Swapping side chains on a minibinder against a PqqD family protein

The starting design is an 89-residue minibinder that lays one face of its β-sheet against a largely nonpolar patch on its target, a PqqD family protein from Eubacteriales. None of the binders described here has been made or assayed; their structures and binding effects are all predictions.

Target sequence: MKYKIKEGFVVRTVAAQTVAVPVGKRTTELHGVITLNESGCILWKALEKGMDIEQLTALLVEQYEVEPDQAKKDVENFLESLREQKVLL

Starting binder: PDIRYLLALKIVLRRMGLPKEGIREALSKLRPVPDADEYEVAFESDGITKYALLFIDDDGNVLVIVVMKDDGPVRAEFNPVPDEEILSQ

On the binder's second strand, Tyr51 meets target Ala15, Leu53 covers target Arg12 and Val14, and Phe55 spans target Val10, Arg12, Val21 and Val23. Binder Asp57 and Leu63 flank that same Val23. On the third strand, Ile65 rests on target Val21 and Val67 on target Val14 and Gln17, while Phe78, on the fourth, spreads across target Val21, Pro22, Thr27, Gly32 and Val33. From the binder's loops, Lys69 reaches target Ala15, Val74 touches target Gln17, and Glu38 forms a salt bridge with target Arg12.

Every swap is in the binder, and each candidate is built on and compared with the incumbent, the best design so far.

The first candidate is Leu53Phe, and its predicted hold on the target is neither firmer nor looser. The ring keeps target Arg12 and trades Val14 for Val10 and Val21. As the binder resettles, its Glu40 takes over the salt bridge from Glu38. The extra bulk seems only to redistribute contacts, and the starting design remains the incumbent.

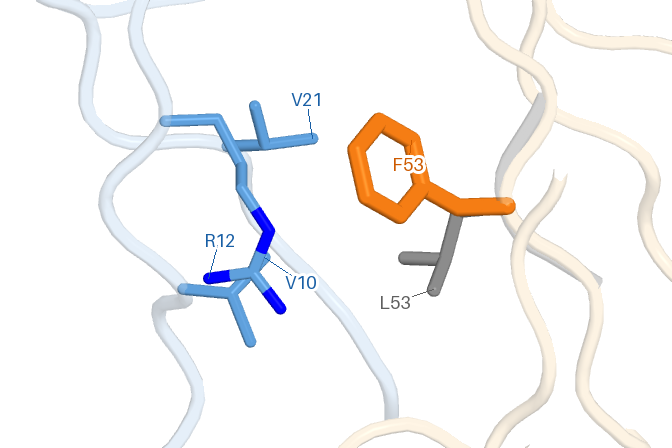
Leu53Phe beside target Val10, Arg12 and Val21, with the old side chain in gray, the new in orange and target residues in blue. Dashes in these pictures mark polar contacts in a single prediction; the text counts only contacts that most of the models share.

Phe55Asp/Val67Gln is predicted to hurt binding. No reliable placement emerges, so there are no new contacts to read. Phe55 covered target valines and Val67 lay against target Val14. Polar groups there would plausibly shed water for little return, but the blame cannot be divided. The pair is dropped.

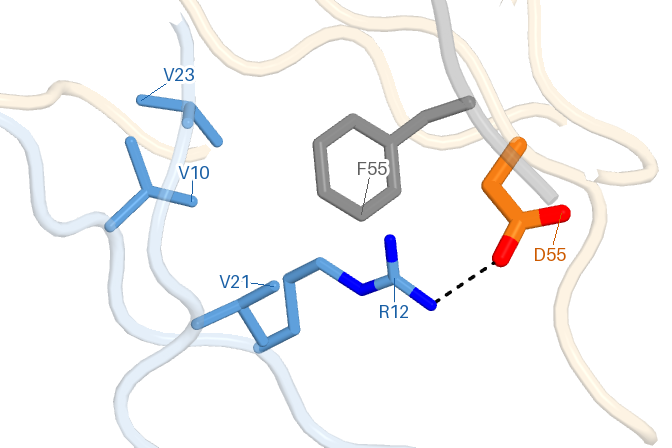
Phe55Asp with target Val10, Arg12, Val21 and Val23.

With Phe78Tyr in place, the modelled binder engages the target about as well as the incumbent. In a somewhat altered pose, the tyrosine hydrogen-bonds to the backbone of target Pro22 and touches His31, but leaves Val21, Gly32 and Val33. The new bond may just offset the lost nonpolar cover, and Phe78 stays.

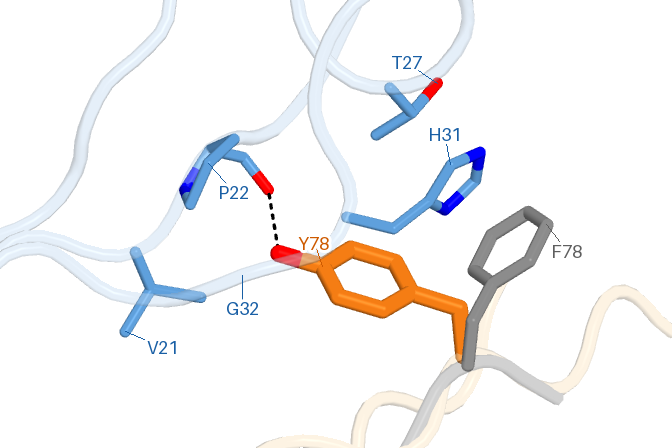
Phe78Tyr among target Val21, Pro22, Thr27, His31 and Gly32.

For Ala76Val/Phe78Asn, the computed hold is about level with the incumbent's. Ala76, on the fourth strand, only grazed target Val19 and Val33; valine sits properly against Val33. Asn78 retains only target Thr27, while the binder slides and the backbone of its Met68 and Gly72 hydrogen-bonds to target Gln17. These gains may make up for the missing ring, but neither swap is kept.

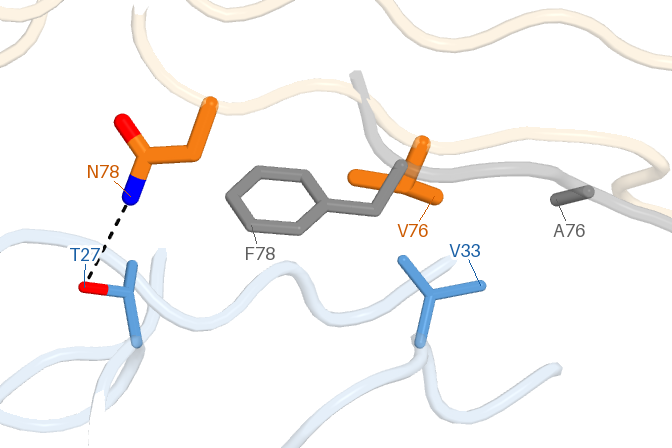
Ala76Val/Phe78Asn with target Thr27 and Val33.

Lys69Asp is expected to weaken binding. The lysine lay against target Ala15, and the variant has no dependable docking arrangement. Aspartate shortens the aliphatic stem and reverses the charge; either could matter, though so modest a contact hardly explains the result. Lys69 is retained.

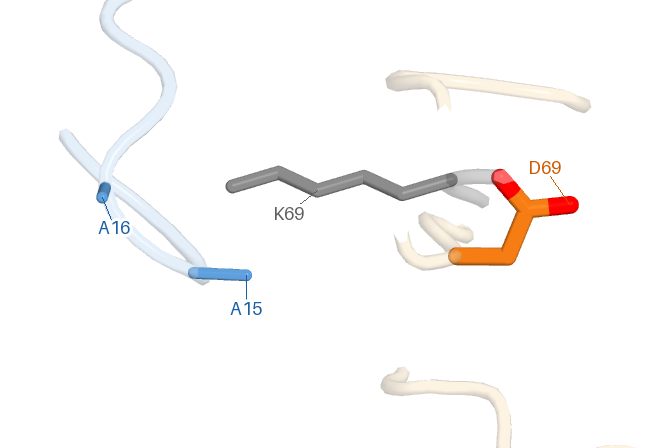
Lys69Asp near target Ala15 and Ala16.

Carrying Leu63Phe, the binder is predicted to engage the target as well as before. The ring keeps leucine's contact with target Val23 and extends to Thr27, while binder Phe78 gives up Thr27 for target His31. One ring apparently takes over ground from the other, and the incumbent stands.

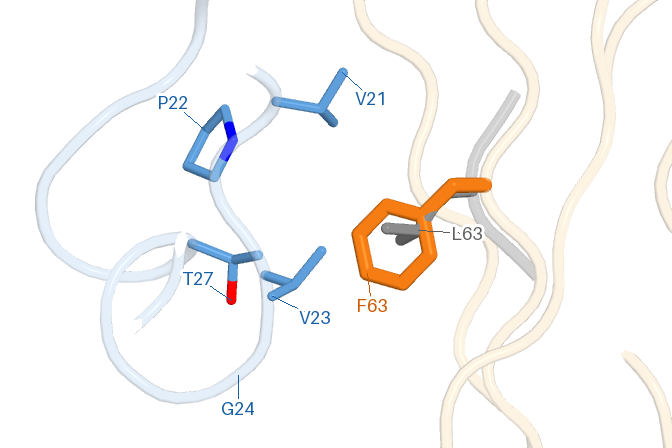
Leu63Phe alongside target Val21, Pro22, Val23, Gly24 and Thr27.

Asp57Gly leaves the modelled grip essentially unchanged. Glycine loses the contact with target Val23, and the binder readjusts, bringing its Phe78 to that valine and its Ala76 to target Val33. The aspartate looks dispensable in this setting, but with nothing gained it stays.

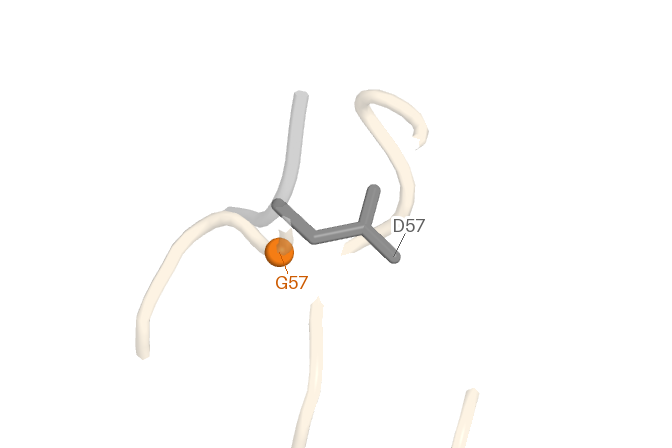
Asp57Gly, with no target residue near enough to draw.

Glu38Arg/Leu63Phe is computed to harm binding. The complex is too uncertain to inspect, but since Leu63Phe alone was neutral, suspicion falls on Glu38Arg. It replaces the salt-bridge partner of target Arg12 with a like charge, which should repel. The candidate is discarded.

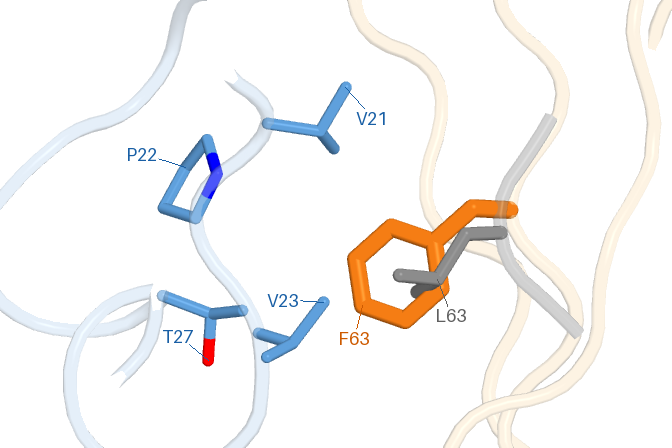
Leu63Phe, from the Glu38Arg/Leu63Phe pair, with target Val21, Pro22, Val23 and Thr27.

With Leu53Gln/Phe78Leu, predicted engagement matches the incumbent's. Gln53 keeps target Val14, lets go of Arg12 and hydrogen-bonds to the backbone of Thr13, while binder Ile65 picks up Arg12. Leu78 holds only target Val21 and Pro22. A polar side chain seems acceptable at 53 when it finds a partner, but the pair is not adopted.

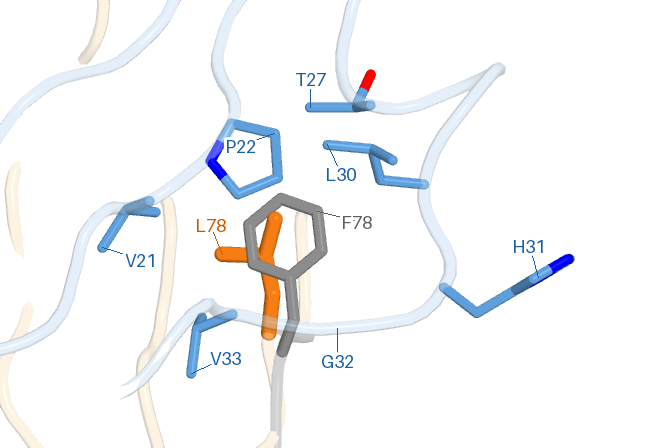
Phe78Leu facing target Val21, Pro22, Thr27, Leu30, His31, Gly32 and Val33.

Tyr51Trp gives a computed hold no tighter and no weaker. The indole lies on target Val14, where tyrosine met Ala15. The binder moves a little: its Glu40 pairs with target Arg12, its Leu53 leaves target Val14, and its Phe55 leaves target Val10 and Val21. The larger ring appears to cost its neighbours what it gains, so Tyr51 remains.

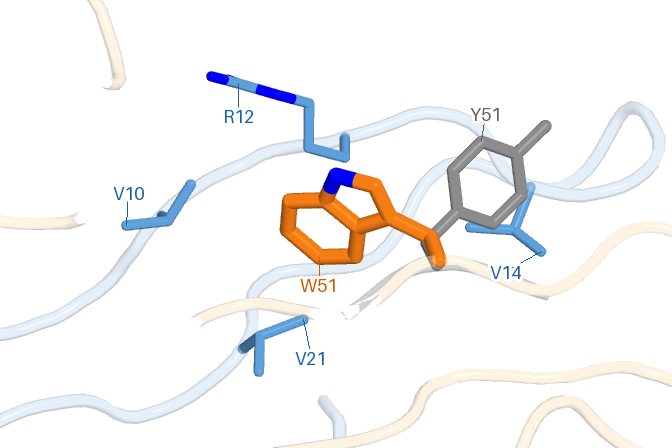
Tyr51Trp with target Val10, Arg12, Val14 and Val21.

Asp57Tyr/Phe78Ile is neutral for predicted binding. Tyr57 touches target Val23 just as aspartate did. Ile78 keeps target Val21, Pro22 and Val33 but not Thr27 or Gly32, suggesting that a branched aliphatic can do much of the ring's job. The incumbent is unchanged.

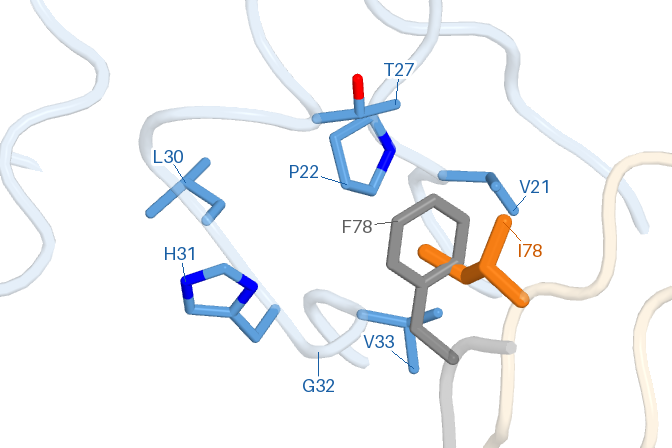
Phe78Ile opposite target Val21, Pro22, Thr27, Leu30, His31, Gly32 and Val33.

With Phe55Met/Val74Ile, the target is engaged about equally well in the model. Methionine keeps target Arg12 but loses the surrounding valines, Ile74 meets target Gln17 as valine did, and binder Ile65 adds target Val33. The ring at 55 thus seems replaceable, at least by another nonpolar side chain in this pairing. Neither swap goes forward.

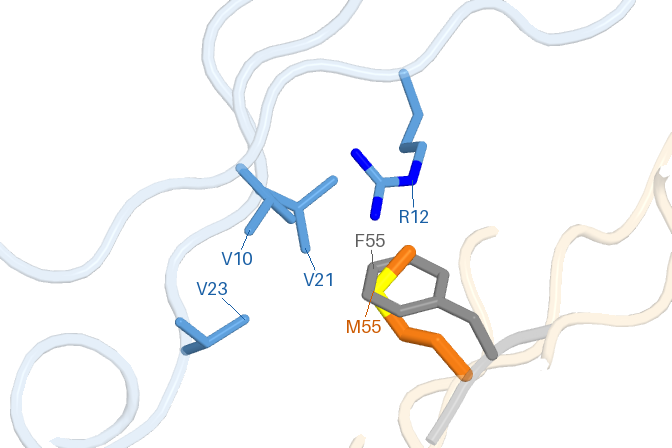
Phe55Met with target Val10, Arg12, Val21 and Val23.

Against the incumbent, the predicted hold of Glu38Gln/Val67Tyr is looser. No trustworthy bound arrangement is found. Glutamine removes the charge that paired with target Arg12, and tyrosine may be too large for valine's place beside target Val14 and Gln17. Either could be responsible, and both are set aside.

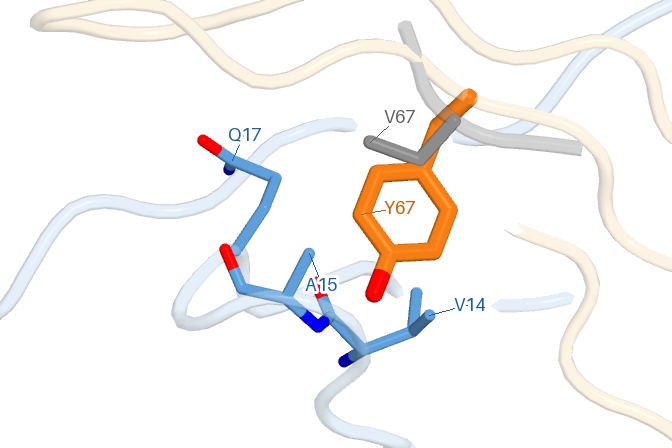
Val67Tyr near target Val14, Ala15 and Gln17.

Met68Phe/Asn79Phe is predicted to help binding. Neither position, on the third and fourth strands respectively, makes lasting contact with the target before or after. The one addition is binder Ile65 against target Val14. The rings may steady the sheet indirectly, but the contacts do not really explain the gain or say which swap supplies it. This candidate becomes the incumbent.

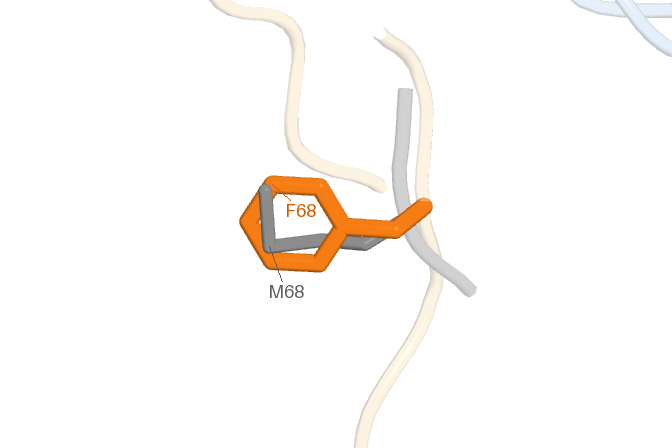
Met68Phe, with no target residue within drawing range.

With Leu18Phe/Leu63Glu added, modelled engagement is on a par with the new incumbent's. Loop position 18 stays clear of the target with either side chain, and Glu63 loses leucine's contact with target Val23. The binder docks differently, so this says little about how well the old site tolerates a charge. The pair is not kept.

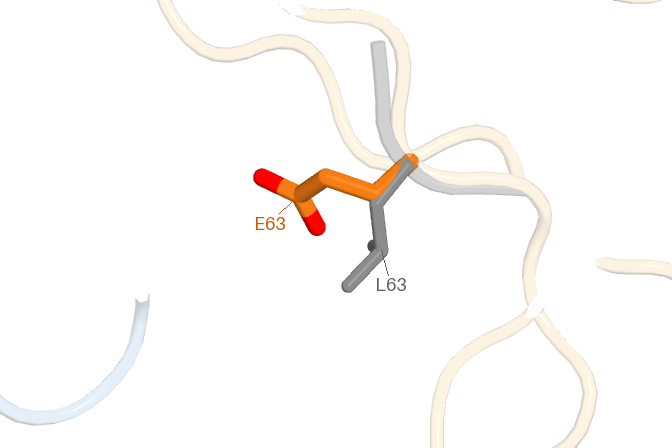
Leu63Glu, with no target residue close enough to show.

Ala76Ile makes the predicted hold far firmer. Where alanine merely brushed target Val19 and Val33, isoleucine lies against Gln17 and Val19. Binder Asp57 gains contact with target Val23 and a hydrogen bond to the backbone of Gly24, and binder Val67 reaches target Ala15, although Phe78 releases target Thr27. Isoleucine probably fills an underpacked spot and seats the sheet more closely. The earlier valine was shorter, met Val33 instead and came with the loss of Phe78, so it is no clean comparison. Ala76Ile joins the incumbent.

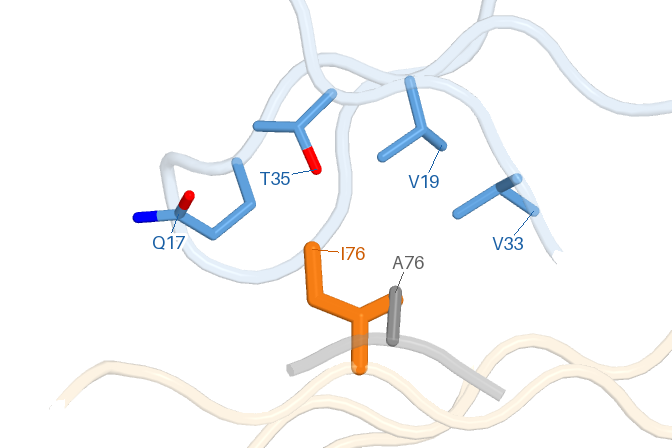
Ala76Ile among target Gln17, Val19, Val33 and Thr35.

Asp59Lys/Leu63Asp is expected to hurt binding severely. Loop residue Asp59 just skimmed target Gly24 and Lys25, and Leu63 rested on target Val23; neither replacement keeps a contact. The binder is displaced, its Phe55 leaves target Val21, and its Asp57 loses the bond to target Gly24. Lysine may be repelled by target Lys25, and aspartate is poor cover for a valine. Yet glutamate at 63 was tolerated in another pose, so charge there is not a sufficient explanation. The pair is rejected.

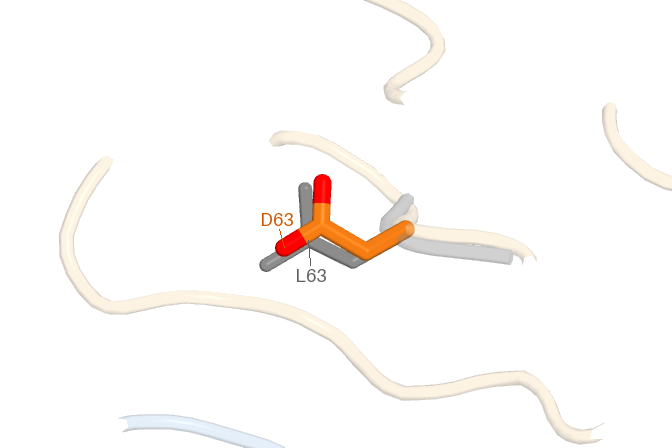
Leu63Asp, with no target residue near enough to appear.

The best design overall is therefore Met68Phe/Ala76Ile/Asn79Phe, with a confidently modelled interface and predicted binding far better than at the start.

Final binder: PDIRYLLALKIVLRRMGLPKEGIREALSKLRPVPDADEYEVAFESDGITKYALLFIDDDGNVLVIVVFKDDGPVRIEFFPVPDEEILSQ

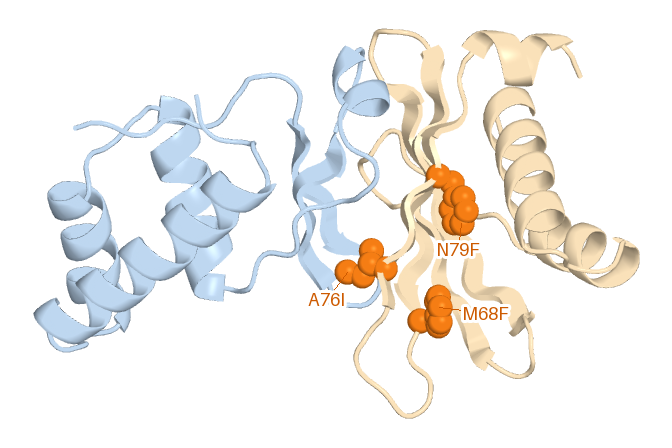
The final complex, with the target in pale blue, the binder in pale orange and the side chains that differ from the start as orange spheres.

For this target, the predictions favor a sheet whose mostly nonpolar face covers target Val10, Val14, Val19, Val21 and Val23. Binder positions 53, 55, 63, 65, 67, 76 and 78 carry that face. The clearest preference is for isoleucine over alanine at 76, against target Gln17 and Val19. Phenylalanines at 68 and 79 are favored as a pair, for reasons that remain unclear. Position 55 takes phenylalanine or methionine, 65 was only ever isoleucine, and 67 is safest as valine. Positions 53 and 78 accept varied side chains, and larger rings at 51, 53 and 63 bring no predicted gain.

Around the rim, the models favor an acid at 38 facing target Arg12 and lysine over aspartate at 69, while Asp57 offers a hydrogen bond to the backbone of target Gly24. They argue against removing or reversing the charge at 38, against polar side chains at 55 and 67 together, against tyrosine at 67, and most strongly against Lys59 with Asp63. Each of those last warnings comes from paired swaps, so it applies most securely to the combination tried.